Designing a minibinder against a Parabacteroides RelE/ParE toxin

The target was a type II toxin-antitoxin system RelE/ParE family toxin from Parabacteroides.

Target sequence: MAYQVKWMPNAQSQRKEILYYGLQAFGLNAARKMRESIIHMADLLERNPYMGMQEPLLSHYTYTYRSFVFHANYKLVYRVDEATYTIIVVAIWDTRREPKSLANDIDL

Starting minibinder: MVKEILEEGLPVLKEIKKKGKAEPENIEVMEEVLNMDPDKKSRDLVFKMMLIVVLGEGDDDDGLDEDEKEKLKKMAEKLIDKVKERIKELSQ

Predicted structure:
């Protein structure tokens, strides 16, 4: 069974903001490399849906959320929908931000 | 000049509006315009054009799903309008 990654709207916006920041601060090549890293991590996640650790900051919610760090400053936050074989990415989170803000910035 | 770079960007944006994906062409020229220290409005448009290309690059297997492609087409459509307006302003 092959899983597929789906990006929720807030995660799409966060991806856009990260790439836009990279363009402005570090240039085109840096933004392209960041995009390639995000694609690579999504591919790994499709093959290993449970590779991320359960996310403690989201433990109070109905779904089980998982995360893993894929970059020095970013982690990918997601859940697995086994009924549809879908990995639902709810955030790319800047790990330098206040941890308690995570729940405010995702589509729960 | 800035106007000519914006004009060269329009065909790229029109293809993205039509297909919902980007091919990497001529985008490095847009980065060179930023070294010319263009006005803020033109610089912001160049960054947005570069962002749309970066978001839209990739194969269908590794790229955007259909919802994301539709959002990219809408971004391209709005940006085309703003770029055309800026070209007109720069022609005066």
């Amino acid at each position: 069974m092959a899983y597929q990654v789906k990006w929720m709207p807030n995660a799409q916006s966060q991806r856009k903001e990260i790439l836009y920041y990279g363009l402005q601060a570090f240039g085109l090549n840096a933004a392209r490399k960041m995009r390639e890293s995000i694609i690579h991590m999504a591919d790994l996640l499709e093959r290993n849906p449970y590779m991320g650790m359960q996310e403690p900051l989201l433990s109070h919610y109905t779904y089980t959320y998982r995360s893993f760090v894929f970059h020095a400053n970013y982690k990918l936050v997601y859940r697995v929908d086994e009924a549809t074989y879908t990995i639902i990415v709810v955030a790319i989170w800047d790990t330098r931000r206040e941890p308690k803000s995570l729940a405010n910035d995702i589509d729960l | 000049m800035v106007k000519e770079i914006l004009e060269e960007g329009l065909p790229v944006l029109k293809e993205i509006k039509k297909k919902g994906k980007a091919e990497p062409e001529n985008i490095e020229v847009m980065e060179e315009v930023l070294n010319m220290d263009p006005d803020k409005k033109s610089r912001d448009l160049v960054f947005k054009m570069m962002l749309i290309v970066v978001l839209g690059e990739g194969d269908d297997d590794d790229g955007l799903d259909e919802d994301e492609k539709e959002k990219l087409k809408k971004m391209a459509e709005k940006l085309i309008d703003k770029v055309k307006e800026r070209i007109k302003e720069l022609s005066q």

Every structure and binding outcome described here was computed rather than measured.

The first step swapped E31T, L51Y and E68D into the starting binder. Next to this initial reference, the variant was predicted to bind far worse. Binder L51 had nestled among target K16, L19, Y20 and L23, E31 had hydrogen-bonded to the backbone of target L28, and E68 had formed a salt bridge with target R15. The variant could not be placed reliably. Tyrosine may have been too bulky for the leucine's site, but shortening the other two side chains could also have mattered.

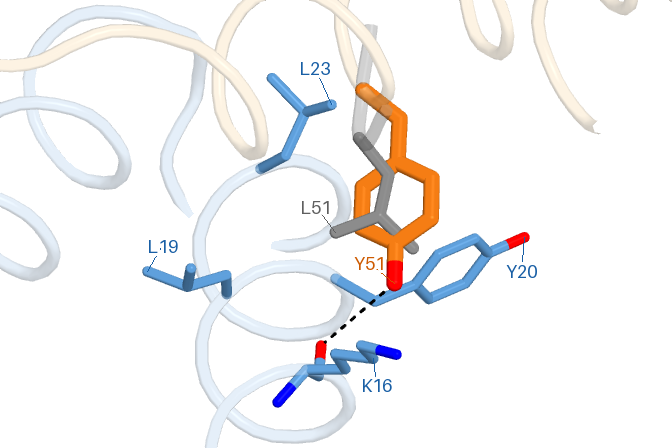
L51Y beside target K16, L19, Y20 and L23, with the old side chain gray, the new one orange and target residues blue. Here and below, any dashes link polar atoms that lie close in one sampled model; the description keeps to bonds found in a majority of the models.

For the binder carrying F47L and K71E, predicted association was favored over the reference. In the binder's third helix, leucine covered target Y20, L23 and Q24 just as phenylalanine had, so an aromatic ring was unnecessary there. In the fourth helix, position 71 gave up a hydrogen bond to target Q12 and grazed target K16. A better fit or a more complementary charge could explain the gain. The pair became the new reference.

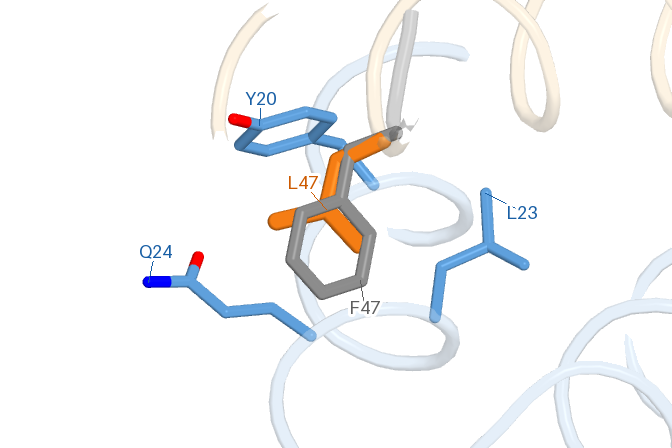
F47L with target Y20, L23 and Q24.

G9M, D44E and L47K together brought a large predicted loss in affinity. Binder E44 reached a hydrogen bond with target Y20, E71 gained a salt bridge with target K16, and M9 stayed off the interface. But lysine at 47 only skimmed the patch that leucine had covered. Losing that nonpolar cover probably outweighed the new polar bonds.

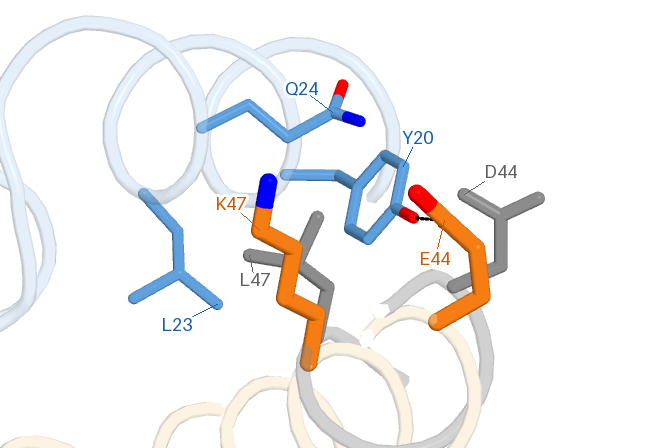
L47K and D44E near target Y20, L23 and Q24.

After E28W, L55W and E68S, the modelled affinity was about the same. Tryptophan at binder position 55 extended the leucine's contact with target K16 and L19 to Q12 and R15. Meanwhile, binder W28 let go of target L28 and R32, and S68 held target R15 by a hydrogen bond in place of a salt bridge. Gains and losses may have cancelled, and the reference stayed.

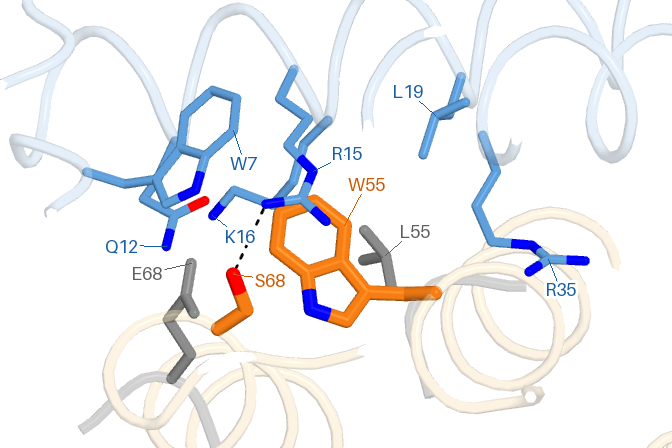
L55W and E68S among target W7, Q12, R15, K16, L19 and R35.

The E28R and K48R pair was predicted to be strongly affinity-reducing, and gave no dependable bound structure. Binder E28, in the second helix, had leaned on target L28 and paired with target R32, whereas K48 had only brushed target Y20. Putting an arginine opposite an arginine was the likelier problem, as it would turn attraction into repulsion.

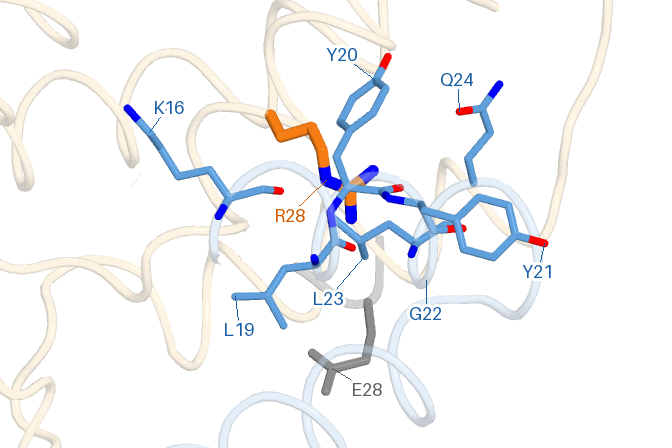
E28R, with the variant laid onto the earlier design's pose, alongside target K16 and L19 through Q24.

Next to the reference, the V54I and E57R variant was predicted to bind far worse. Isoleucine at binder position 54 kept its hold on target R35 and also reached L23 and L28. In the binder's following loop, however, position 57 lost its salt bridge with target R32 and brought a positive charge close to R35. The charge reversal looked more damaging than the extra methyl group.

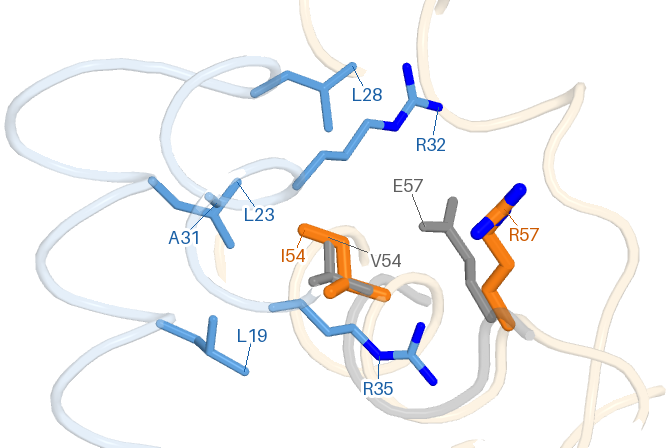
V54I and E57R with target L19, L23, L28, A31, R32 and R35.

For the binder carrying L47W, G58W and D62L, predicted association was strongly disfavored, with no trustworthy placement on the target. Binder L47 had fitted against target Y20, L23 and Q24, while loop residues G58 and D62 had lightly touched target R35 and I39, respectively. The tryptophans may have crowded the interface, and replacing glycine may have restricted the loop's shape.

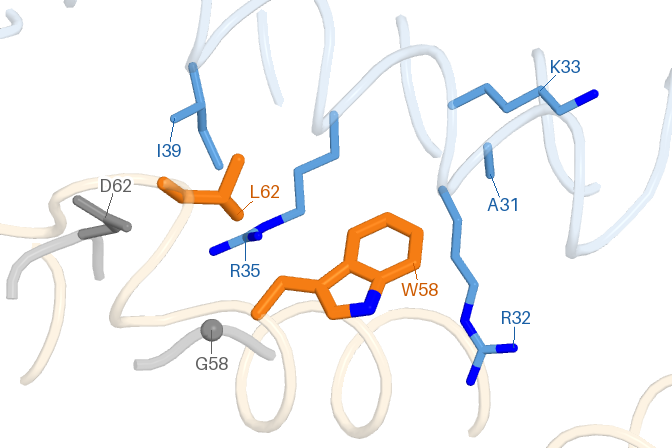
G58W and D62L, laid onto the earlier design's pose, near target A31, R32, K33, R35 and I39.

E28L, E31V and E57Q produced a large drop in computed affinity and left the binding geometry uncertain. Binder E28 and E57 had both formed salt bridges with target R32, and E31 had hydrogen-bonded to the backbone of target L28. Neutralizing all these glutamates plausibly removed much of the attraction to this arginine-rich stretch.

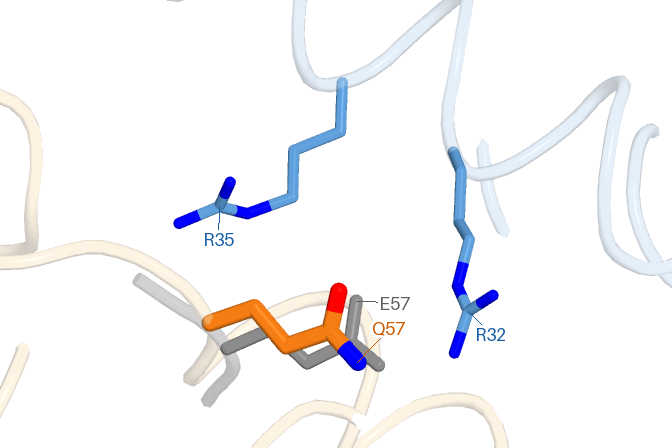
E57Q beside target R32 and R35.

After L34D alone, the predicted affinity was higher. The leucine, in the binder's second helix, had made no lasting contact. Aspartate rested against target L28 and hydrogen-bonded to its backbone, where a carboxylate can accept a bond from an amide NH. Other contacts shifted too: binder I27 and E28 left target L28, E31 took over from E28 as a partner for target R32, and D44 bonded to target Y20. The new anchor seemed to have reseated the helix, and L34D joined the reference.

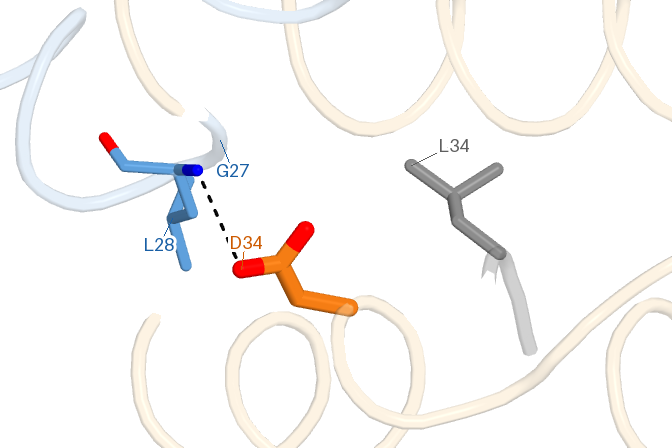
L34D near target G27 and L28, with the old binder laid onto the new pose.

E68S by itself was classed as affinity-reducing in the prediction. Serine still hydrogen-bonded to target R15, but the salt bridge was gone, suggesting that the binder benefited from a charge here. The same swap had been part of an earlier neutral combination, where its companions or the different reference may have masked the cost.

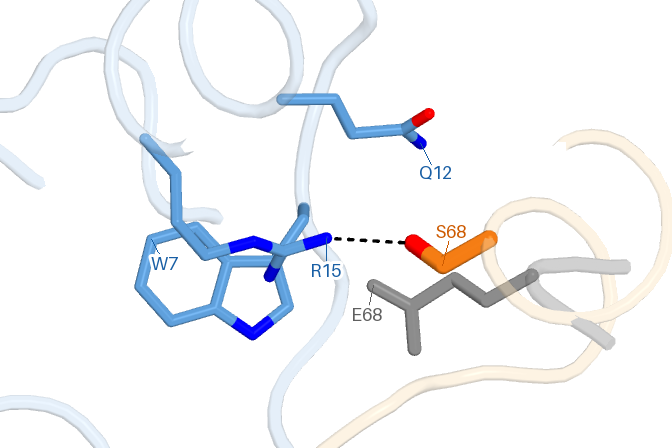
E68S with target W7, Q12 and R15.

Next to the reference, the R43M, E57W and L64M variant was expected to bind far worse. Binder W57 lay against target R32 and R35 and kept its backbone hydrogen bond with R35, but could not replace the salt bridge to R32. Binder position 43 lost its hydrogen bond to the backbone of target Q24, and M64 stayed clear of the target. The bond between binder D44 and target Y20 also vanished, so the damage may have had several sources.

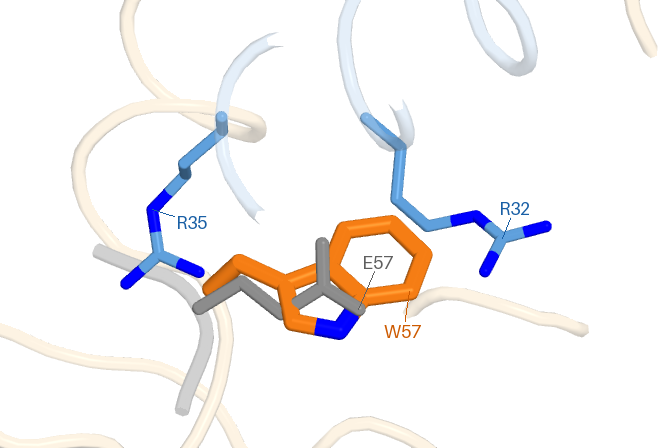
E57W against target R32 and R35.

For the binder carrying D44N, E57Q and L64I, predicted association was disfavored. Binder N44 lost the hydrogen bond to target Y20, and I64 only grazed target R35. Glutamine at 57 hydrogen-bonded to target R32 and removed a like-charge encounter with target E36, but gave up the salt bridge. Amides of similar shape appeared to be incomplete substitutes for the acids.

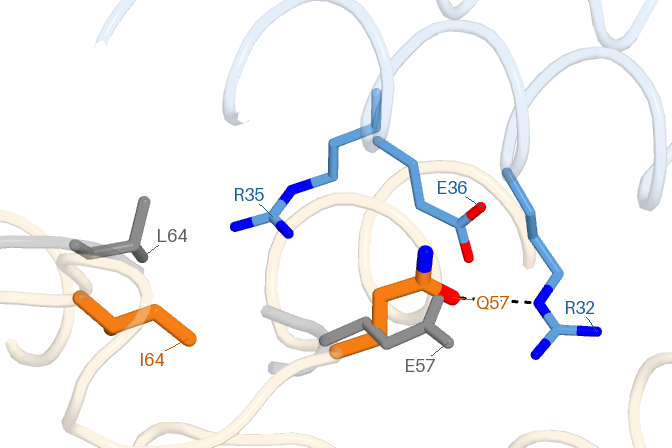
E57Q and L64I near target R32, R35 and E36.

R43Y, E57R and D62Q led to a large predicted loss in affinity, without a credible bound arrangement. Binder D62 had made no regular contact, R43 had bonded to the backbone of target Q24, and E57 had paired with target R32. As before, arginine at 57 would have faced the target's own arginines, making repulsion a reasonable suspect.

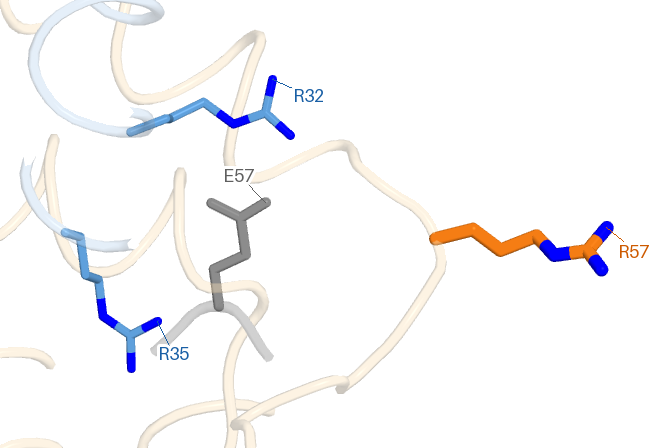
E57R, laid onto the earlier design's pose, beside target R32 and R35.

After K21F and V53A, the modelled affinity was lower. Neither binder position held on to the target before or after. Elsewhere, binder V54 gained contact with target L19, while E31, D44 and M75 lost interactions with target L28, Y20 and K16, respectively. The effect was presumably indirect, perhaps through the binder's own packing.

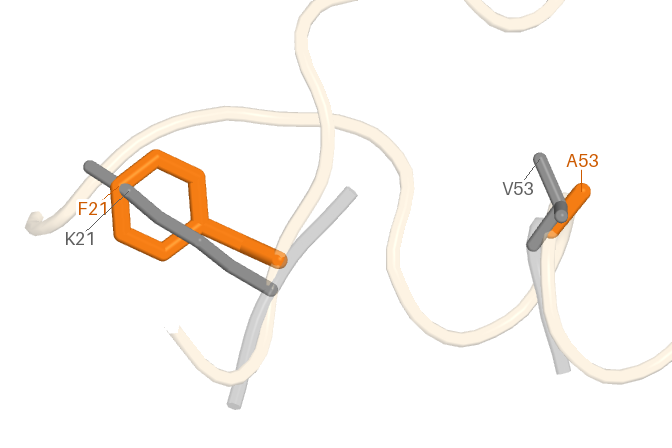
K21F and V53A, with no target residue close enough to draw.

The I27N and D34W pair was predicted to be strongly affinity-reducing. Binder N27 stayed against target R32 and added a hydrogen bond, while W34 spread over target L23, Q24 and G27. Yet the hydrogen bond to the backbone of target L28 disappeared, as did the salt bridge from binder E31 to target R32. Broader contact apparently did not make up for those specific polar links.

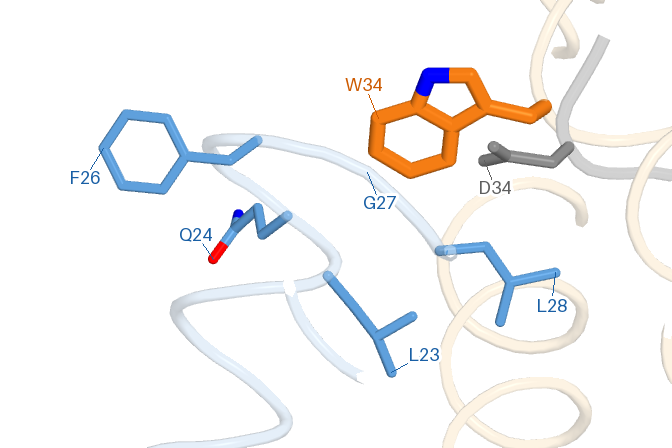
D34W with target L23, Q24, F26, G27 and L28.

Next to the reference, the V33I variant was predicted to bind about equally well. Neither side chain at this position in the binder's second helix engaged the target. Binder M50 slipped away from target L28 at no evident cost, and the reference was retained.

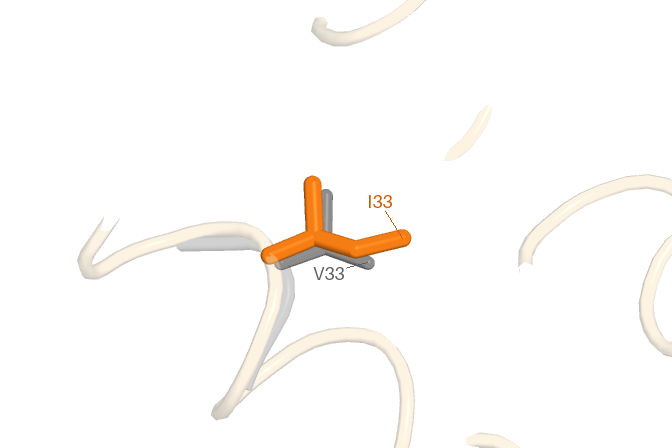
V33I, with no target residue near enough to show.

For the binder carrying D34L, R43E and M75E, predicted association was strongly disfavored, and no reliable complex emerged. Binder D34 and R43 had bonded to the target backbone at L28 and Q24, respectively, and M75 had rested on target K16. Restoring L34 undid an earlier gain, though the two new charges may have added to the loss.

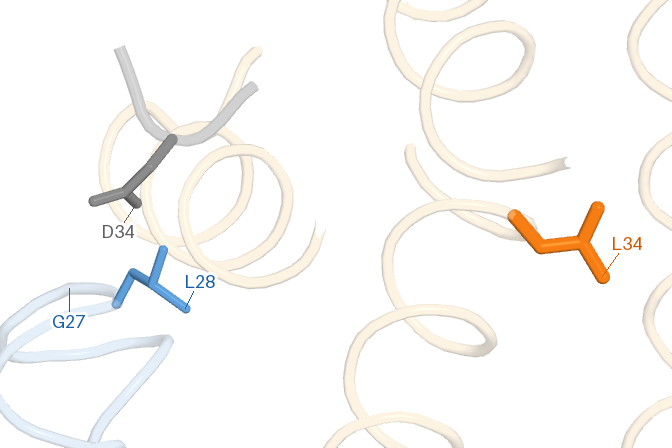
D34L, laid onto the earlier design's pose, near target G27 and L28.

V2T, E15D and K18E gave a predicted gain in affinity. All sat in the binder's first helix, and none had a persistent target contact before or after, so the contacts did not explain the result. K18E made the binder more negative, which might suit a positively charged site, but that was only a guess. All three were carried into the reference.

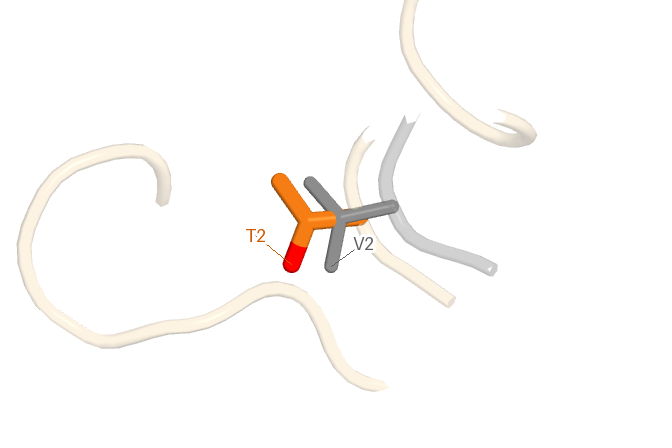
V2T, with no target residue within drawing range.

After R43L, the computed affinity was essentially the same. In this reference, binder R43 only brushed target Q24, and leucine lost even that. The arginine therefore seemed dispensable here, hinting that earlier losses involving position 43 owed more to the accompanying swaps. The reference was unchanged.

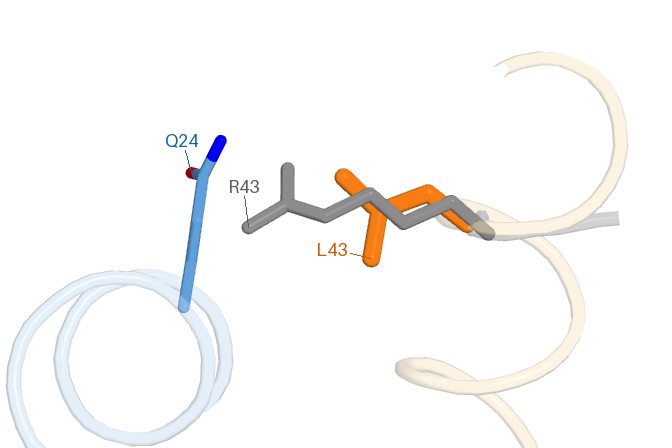
R43L near target Q24.

The best design combined V2T, E15D, K18E, L34D, F47L and K71E. It was predicted to bind far better than the starting binder, with a confidently modelled interface.

Final sequence: MTKEILEEGLPVLKDIKEKGKAEPENIEVMEEVDNMDPDKKSRDLVLKMMLIVVLGEGDDDDGLDEDEKEELKKMAEKLIDKVKERIKELSQ

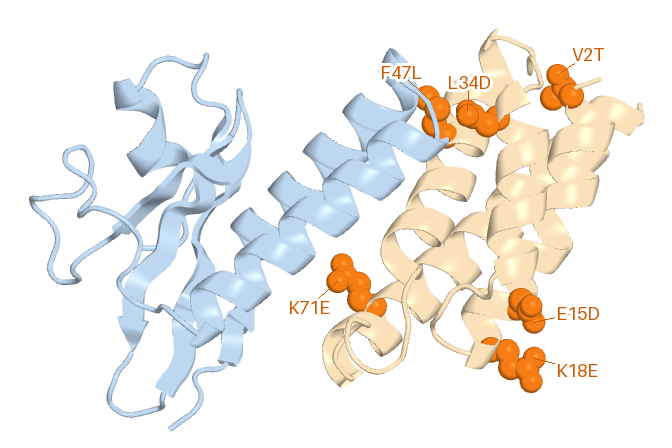
The final complex, with the target pale blue, the binder pale orange and side chains that differ from the start as orange spheres.

The predictions favored a nonpolar center bordered by acidic side chains. Binder L47, M50, L51, V54 and L55 formed that center, covering the target from K16, L19, Y20, L23 and Q24 across to L28, A31, R32 and R35. Medium-sized hydrophobic residues suited it, although tryptophan at 55 was tolerated in one combination. Positions 54, 55 and 57 also hydrogen-bonded to target R35 through their backbones.

Around the edge, the clearest predicted preferences came from single swaps: aspartate at binder position 34 for the backbone of target L28, and glutamate at 68 for target R15. The models also favored keeping binder E31 and E57 opposite target R32, and D44 beside target Y20, although those positions were only changed in combinations.

The predictions argued against positive charges facing target R32 and R35, against trading those acids for neutral residues, and against lysine at binder position 47. Bulky aromatics at 34, 47, 51 and 57 appeared only in variants expected to bind far worse, though always with other swaps. Positions 33 and 43 each tolerated a substitution, but distance from the interface was no guarantee of neutrality, since swaps without direct contacts moved predicted affinity in both directions.